# Mutational analysis of a minibinder against antilipopolysaccharide factor isoform 5

The target was antilipopolysaccharide factor isoform 5 from *Penaeus chinensis*.

Target sequence: MTSSTSRASVFPLVCFLLIASASARPQLGDILGSLVTTFVENAVKTTETTILDNYCLLSRSPYLKKLEVHYRAELKCPGWTTIVGKGRDHTNPTNSELDAIKDFIRQALEKGLVTDEEAAQYL

Starting binder sequence: MVEMLADLLRAAADNDDERDFSKVAEAMVFYLYFNGNEGEVEEALEYLRALRRMMRRRPRSRRQRRMMKILERLYRTVERRLRELQRESA

A model of the two together, with the target as the first chain:
Amino acid sequence: MTSSTSRASVFPLVCFLLIASASARPQLGDILGSLVTTFVENAVKTTETTILDNYCLLSRSPYLKKLEVHYRAELKCPGWTTIVGKGRDHTNPTNSELDAIKDFIRQALEKGLVTDEEAAQYL
Amino acid sequence: MVEMLADLLRAAADNDDERDFSKVAEAMVFYLYFNGNEGEVEEALEYLRALRRMMRRRPRSRRQRRMMKILERLYRTVERRLRELQRESA
């Protein structure tokens, strides 16, 4: 059930947009905004990864900058720390993901959660 | 889906509605990047070329000039997407 909804989540909005476009209405901009929001939510990718033997979630999200697709990323390791690593503003999503990991590790260093030796492999 | 989005772009341009024009352009980029196949991207380029020709013949209000700038950006982005897909299929 849940796996089928991710593919189907775009379909209801596409159907709604088709209906809305046929019925001349003043809210077209709001409907298009909702459609874009749904496309963005469906394009979010979250992967599981391990940072220094800790379970972590690495996510990336697309956004548009002058109609060009860019990515932002976050690294969270909820069983370990509340730190959120953030990476932004790359057209290559891998670069945003790498920035998120580095940002996380720099914050962990500052808080004494990792040693310089542990951090070196990520920086 | 491409034809519908292209028709909405044309309608927004006809109505001098830059806000809607920009939002439809964004929706087209997301659709083509995350759901569109090579054929749909080619179809989109055909519609955008036609729209560009039509808009070039219009009197150029301030809003029409801004929408033309948006259209040129949209065209470049969709063209880049086509090249990416062609590399993947080669």
């Amino acid at each position: 059930m849940t796996s089928s909804t991710s593919r189907a989540s775009v379909f209801p909005l596409v159907c709604f947009l088709l209906i809305a476009s046929a019925s001349a209405r003043p809210q077209l901009g709001d409907i298009l905004g909702s459609l874009v929001t749904t496309f963005v939510e469906n394009a979010v990718k979250t992967t599981e990864t391990t940072i220094l033997d800790n379970y972590c979630l690495l996510s990336r999200s697309p956004y548009l900058k002058k109609l060009e697709v860019h990515y932002r990323a976050e690294l969270k390791c909820p069983g370990w720390t509340t730190i959120v690593g953030k990476g932004r503003d790359h057209t290559n999503p891998t670069n945003s993901e790498l920035d998120a990991i580095k940002d996380f590790i720099r914050q962990a260093l500052e808080k004494g959660l990792v040693t310089d030796e542990e951090a070196a492999q990520y920086l | 889906m491409v034809e519908m989005l292209a028709d909405l772009l044309r309608a927004a341009a006809d109505n001098d509605d830059e806000r809607d024009f920009s939002k439809v352009a964004e929706a087209m980029v997301f659709y083509l990047y995350f759901n569109g196949n090579e054929g749909e991207v080619e179809e989109a380029l055909e519609y955008l070329r036609a729209l560009r020709r039509m808009m070039r013949r219009r009197p150029r209000s301030r809003r029409q000039r801004r929408m033309m700038k948006i259209l040129e950006r949209l065209y470049r982005t969709v063209e880049r997407r086509l090249r990416e897909l062609q590399r993947e299929s080669a």

All structures described here, and every gain, loss or absence of change, are computational predictions rather than measurements.

## Step 1: N35Q + R80K

N35Q + R80K left predicted affinity essentially unchanged, and the starting design remained the parent sequence. In binder helix 2, Q35 grazed target F39 just as the shorter asparagine had. In helix 4, K80 kept the positive charge of arginine and its salt bridge to target E68.

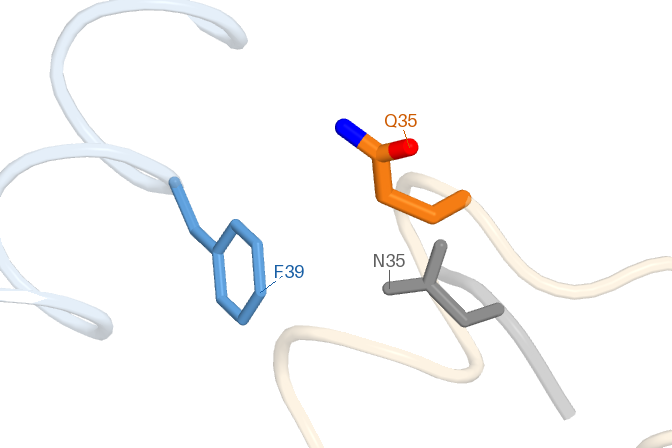
N35Q beside target F39, with the old side chain in gray, the new one in orange and target residues in blue. These views use one predicted model apiece and draw its polar contacts as dashes; the text follows the consensus of the predictions, so the two can differ.

## Step 2: L8Y + F34Y

With L8Y + F34Y, the modelled interaction got weaker. Y8, in binder helix 1, still rested against target L28. In helix 2, F34 had contacted target A43, P62 and V69, whereas Y34 no longer reached V69. The added hydroxyl may have suited this nonpolar site poorly, although either mutation could have contributed.

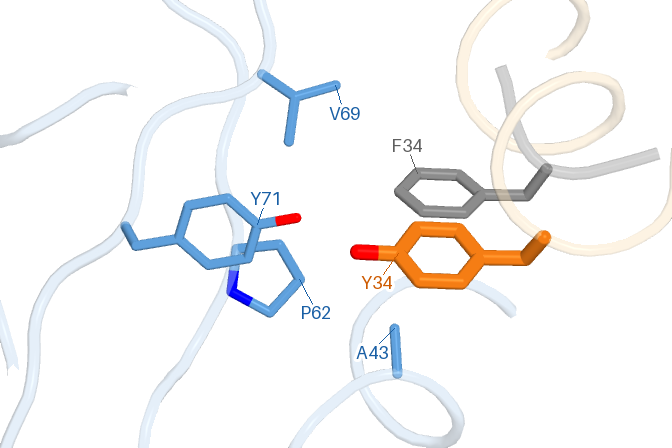
F34Y with target A43, P62, V69 and Y71.

## Step 3: V24I + Y31L + Y33D

V24I + Y31L + Y33D underperformed severely in silico, and the binder could not be placed reliably. The original helix 2 residues had met target L32, F39 and V69, respectively. Putting a charged aspartate against V69 was a plausible cause, but its effect could not be separated from the other mutations.

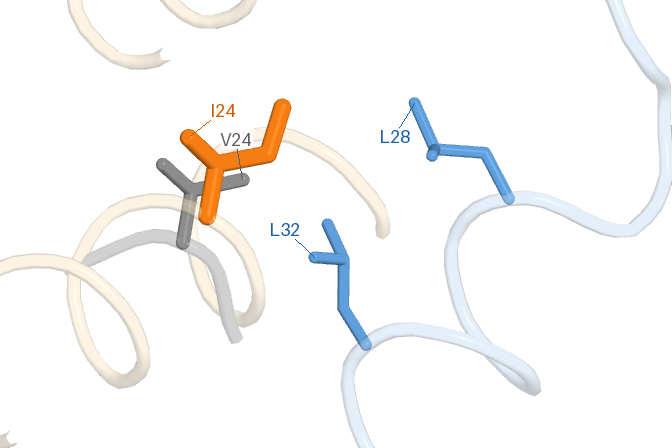
V24I with target L28 and L32.

## Step 4: V24A + I70M + R80K

Predicted affinity rose with V24A + I70M + R80K, and this variant became the parent sequence. The contacts offered little explanation. Binder A24 only brushed target L32, where valine had sat snugly, and M70 in helix 4 stayed at the fringe of target L67. K80 formed no persistent contact, and binder E26 lost touch with L67. The salt bridge to target E68 therefore appeared dispensable.

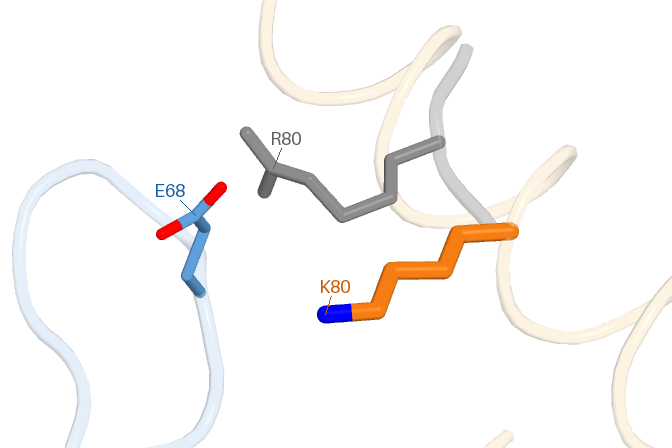
R80K and target E68.

## Step 5: A24M + F34Y

A24M + F34Y made the modelled interaction much weaker. Binder M24 reached target L28 and L32, and the binder's M1 and M4 gained contacts near the target's N-terminus. However, Y34 retained only a glancing contact with target A43, and binder Y31 parted from target F39. As in step 2, tyrosine at position 34 accompanied a loss, which extra packing elsewhere did not offset.

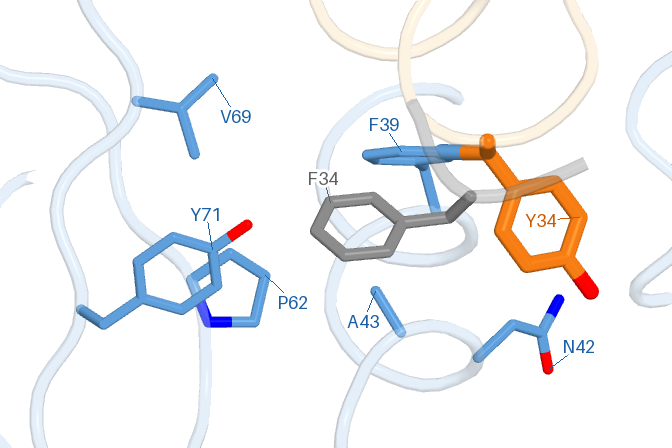
F34Y among target F39, N42, A43, P62, V69 and Y71.

## Step 6: L8Q + L74I

Predicted affinity fell sharply with L8Q + L74I, and no dependable binding arrangement emerged. Binder L8 had lain against target L28, while L74 in helix 4 had only skimmed target L67. A polar amide probably made a poor partner for L28, although the β-branched isoleucine might also have unsettled its helix.

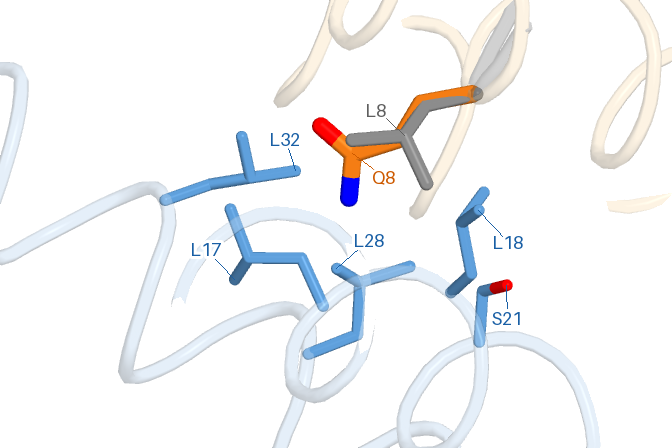
L8Q laid onto the parent's pose, with target L17, L18, S21, L28 and L32.

## Step 7: M4K + L8S

M4K + L8S underperformed by a wide margin in silico, leaving the binder's placement uncertain. In the parent sequence, binder M4 and L8 had covered target L17 and L28. Substituting a charged residue and a small polar one presumably deprived helix 1 of its hydrophobic hold on these leucines.

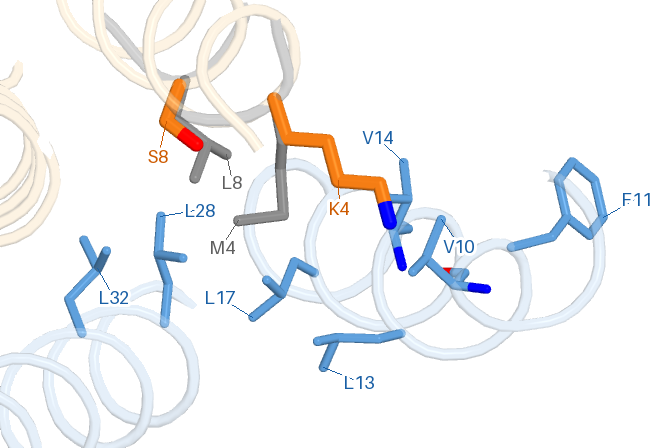
M4K + L8S laid onto the parent's pose, with target residues including V14, L17, L28 and L32.

## Step 8: K23I + A27S

The modelled interaction weakened with K23I + A27S. In binder helix 2, I23 preserved the lysine's contacts with target G29 and L32. S27 lightly touched target L32 and V36, whereas alanine had bordered V36 and F39. These small differences did not explain the decline, though a serine hydroxyl might have been unwelcome among nonpolar neighbours.

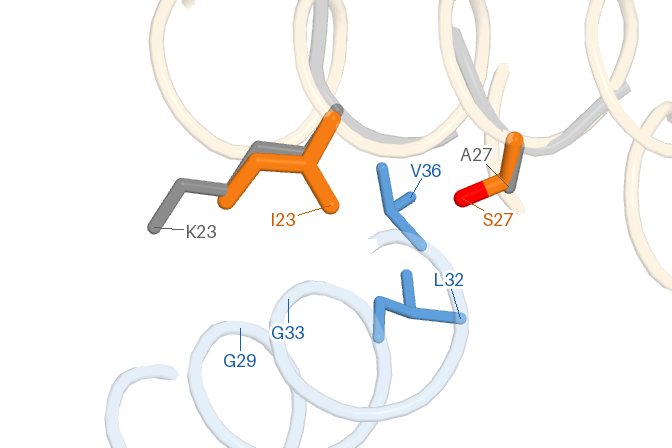
K23I + A27S with target G29, L32, G33 and V36.

## Step 9: V29Y + F30D

V29Y + F30D caused a large fall in predicted affinity, with no credible complex. Binder V29 had adjoined target L64 and L67, and F30 had filled a site formed by target V36, F39, V40, P62, Y63 and L64. Burying a carboxylate there was likely to be costly, and the bulkier Y29 may have added crowding.

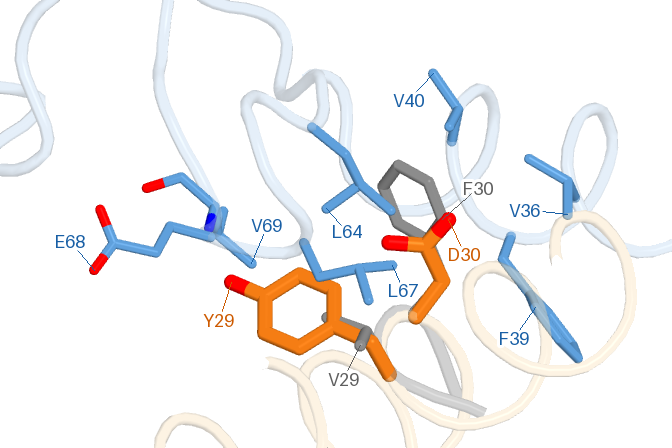
V29Y + F30D laid onto the parent's pose, with target V36, F39, V40, L64, L67, E68 and V69.

## Step 10: F30L + Y33W

F30L + Y33W far outperformed the parent sequence in silico and replaced it. Binder L30 kept the contacts with target V36, F39, V40 and L64 but gave up P62 and Y63, while W33 succeeded tyrosine against target V69. Leucine may have fitted the hydrophobic site more comfortably, and the broader indole ring may have covered V69 better. Neither mutation was tested alone, so the gain belonged to the pair.

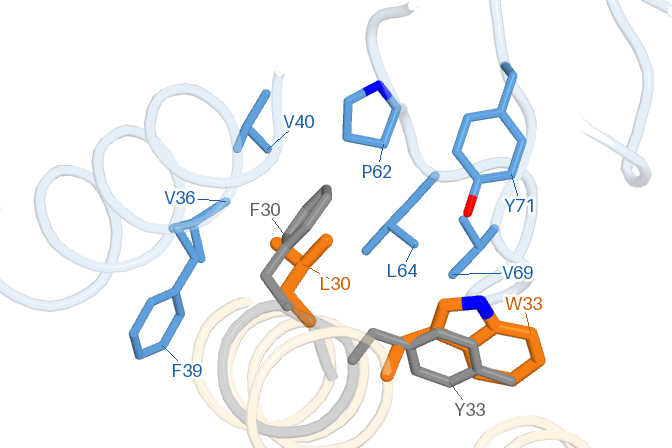
F30L + Y33W with target V36, F39, V40, P62, L64, V69 and Y71.

## Step 11: A27V + F34L

Under A27V + F34L, the modelled interaction became far weaker. The binder settled in a different position, with V27 pressed against target L32 and L35, where alanine had made only light contacts. Binder L34 met target F39 and A43 but lacked the phenylalanine's contacts with the strand residues P62, V69 and Y71. Added bulk at 27, the missing ring at 34, or both could have displaced helix 2.

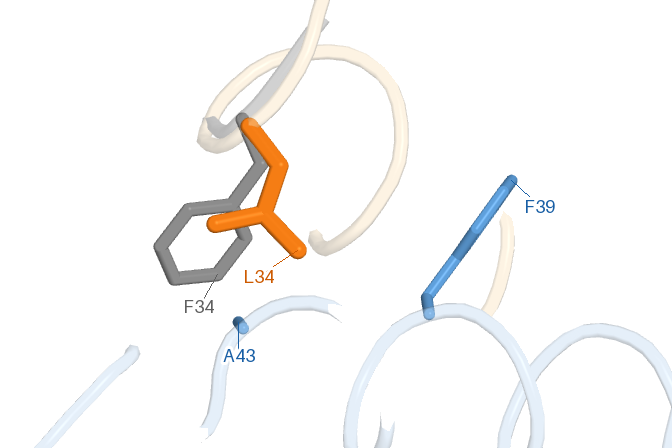
F34L with target F39 and A43, the old binder laid onto the new pose.

## Step 12: K23R + A24Y

Predicted affinity dropped steeply with K23R + A24Y. Binder R23 still touched target G29 but lost both the lysine's hydrogen bond to that backbone and its contact with target L32, which Y24 now covered. Binder M4 gained target I19, while F34 separated from target V69 and Y71. Together with step 5, this suggested that bulk at position 24 disturbed the seating of helix 2.

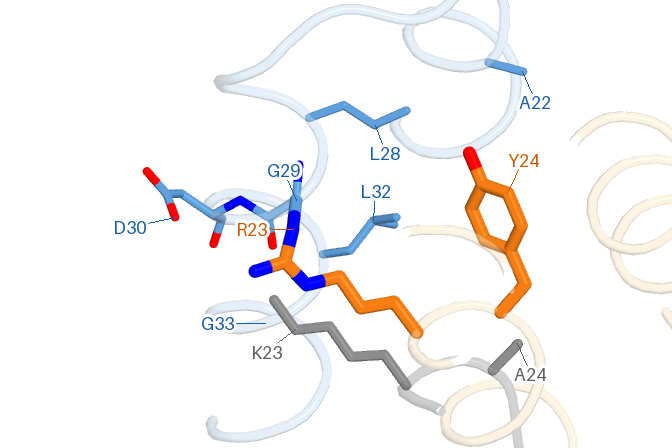
K23R + A24Y with target A22, L28, G29, D30, L32 and G33.

## Step 13: L30V + W33D + T77F

L30V + W33D + T77F underperformed heavily in silico and yielded no trustworthy placement. Binder position 30 was shortened within its hydrophobic site, and a charge again replaced the ring against target V69. Phenylalanine also lacked the hydroxyl with which T77, in binder helix 4, could hydrogen-bond to the backbone of target L67. Any of these changes might have been damaging.

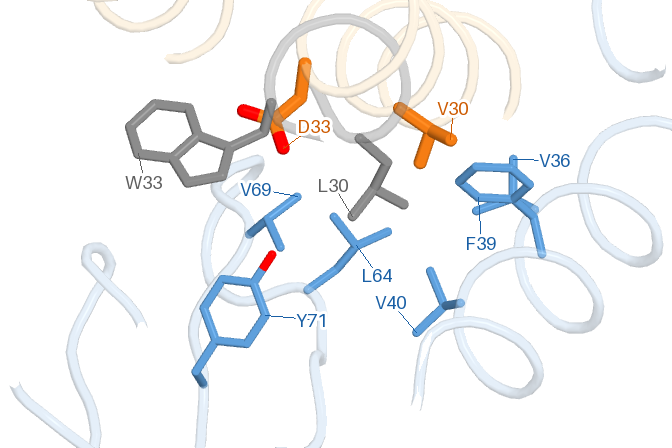
L30V + W33D with target V36, F39, V40, L64, V69 and Y71.

## Step 14: E3Q + L5N + R73V

E3Q + L5N + R73V greatly weakened the modelled interaction. In binder helix 1, position 3 remained out of contact, and N5 lost the leucine's light touch on target L32 and L35. In helix 4, V73 kept target L67 but left target K66, removing both a contact and the arginine's probable charge repulsion. A new salt bridge between binder R19 and target D30 did not rescue the variant, in which binder F34 also lost target Y71.

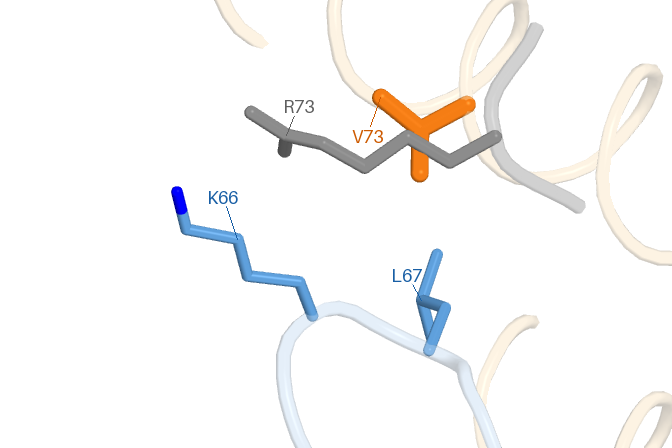
R73V with target K66 and L67.

## Step 15: L5S + E26K + Y31V

A large decrease in predicted affinity followed L5S + E26K + Y31V. Binder K26 stayed against target L64 despite the charge reversal, but S5 and V31 made no lasting contacts. The aromatic pairing of binder Y31 with target F39 was thus gone, and binder F34 withdrew from target V69 and Y71. Reduced hydrophobic coverage was a plausible explanation, though no single mutation could be blamed.

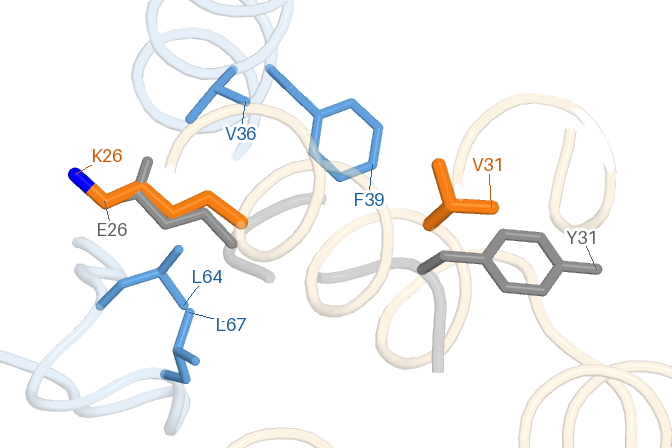
E26K + Y31V with target V36, F39, L64 and L67.

## Step 16: R73N + L74A

R73N + L74A strengthened the modelled interaction, and the variant became the parent sequence. Binder N73 retained the contacts with target K66 and L67, removed the positive charge beside K66, and hydrogen-bonded to that residue's backbone. Binder A74 remained peripheral to L67, while M70 now nestled against it. Unlike the valine of step 14, asparagine relieved the charge while still engaging K66, which may have helped, although A74 could also have contributed.

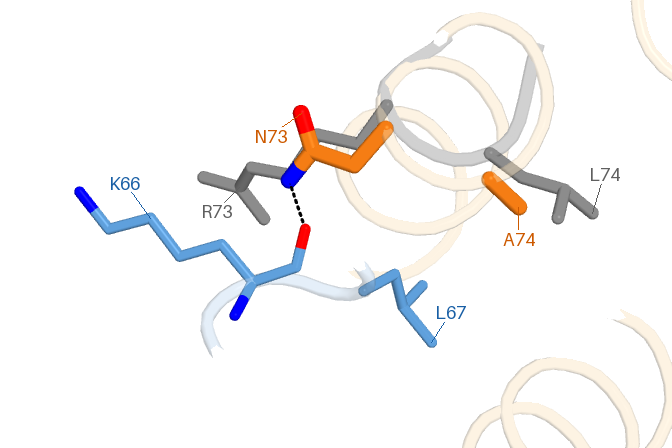
R73N + L74A with target K66 and L67.

## Step 17: K23I + A25E

With K23I + A25E, predicted affinity fell drastically and the binder had no well-defined position. Isoleucine could not reproduce the hydrogen bond from the binder's K23 side chain to the backbone of target G29. Glutamate introduced a charge where binder A25 had faced target L67. K23I had been less damaging in step 8, hinting at a cost from E25, although the parent sequence differed.

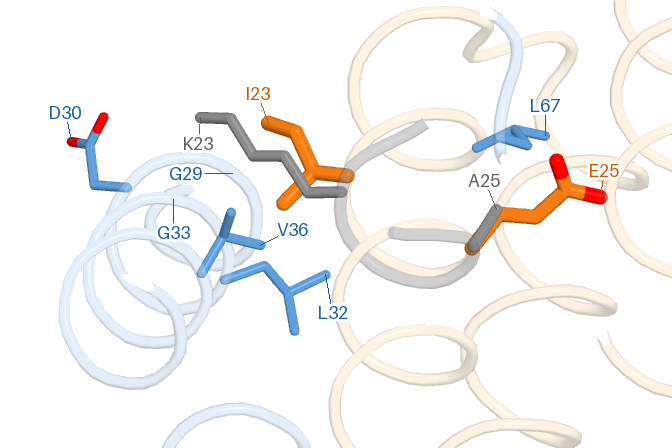
K23I + A25E with target G29, D30, L32, G33, V36 and L67.

## Step 18: L5F + A25N

L5F + A25N performed about as well as the parent sequence in silico and was not carried forward. Binder F5 lay against target L35, whereas leucine had only grazed target L32. N25 maintained the contact with target L67, although binder M70 lost it. Position 25 thus seemed to tolerate a neutral amide, unless the two mutations offset each other.

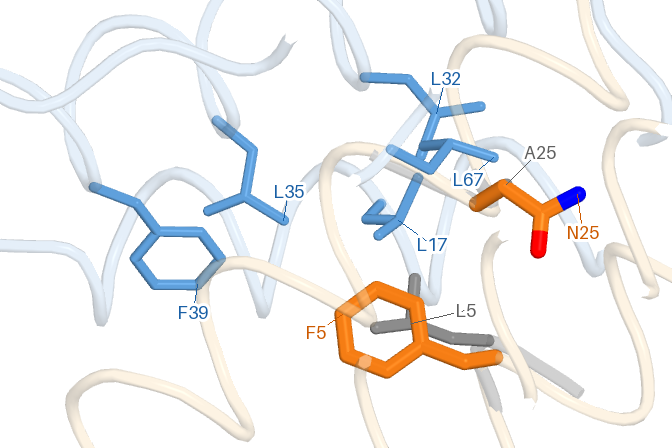
L5F + A25N with target L17, L32, L35, F39 and L67.

## The final design

The best design came from step 16 and carried V24A + F30L + Y33W + I70M + R73N + L74A + R80K. It far outperformed the starting design in silico, and its interface was predicted with confidence.

Final binder sequence: MVEMLADLLRAAADNDDERDFSKAAEAMVLYLWFNGNEGEVEEALEYLRALRRMMRRRPRSRRQRRMMKMLENAYRTVEKRLRELQRESA

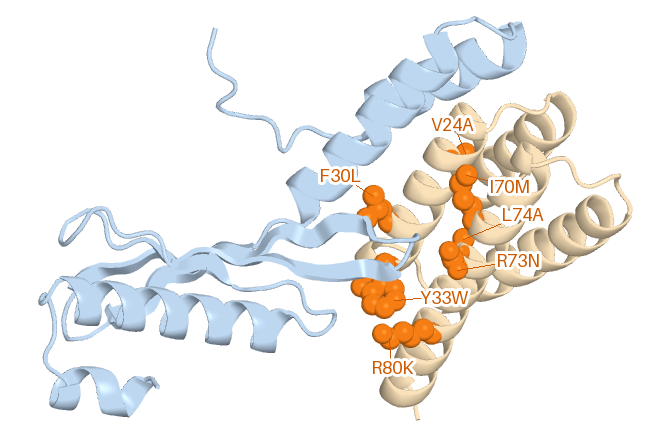
The final complex, with the target in pale blue, the binder in pale orange and side chains that differ from the start as orange spheres.

## What the predictions favoured

The predictions favoured a largely hydrophobic interface centred on binder helix 2, although combined mutations made each positional preference an inference. Binder L30 suited target V36, F39, V40 and L64, and the rings of Y31 and W33 covered target F39 and V69. Binder F34 spanned target A43, P62, V69 and Y71, and every variant with tyrosine or leucine there underperformed. Small alanines were preferred at binder positions 24 and 27.

On one flank, the binder's nonpolar M4 and L8 covered target L17, L18 and L28. On the other, binder A25, E26, V29 and M70 surrounded target L67. The favoured polar residues bonded to the target's backbone: binder K23 to G29, N73 to K66 and T77 to L67. Salt bridges appeared to matter less.

The modelled results argued against aspartate at binder positions 30 and 33, glutamate at 25, polar residues at 4, 5 and 8, bulk at 24, and replacement of K23. Beside target K66, they favoured a neutral hydrogen-bonding side chain over another positive charge.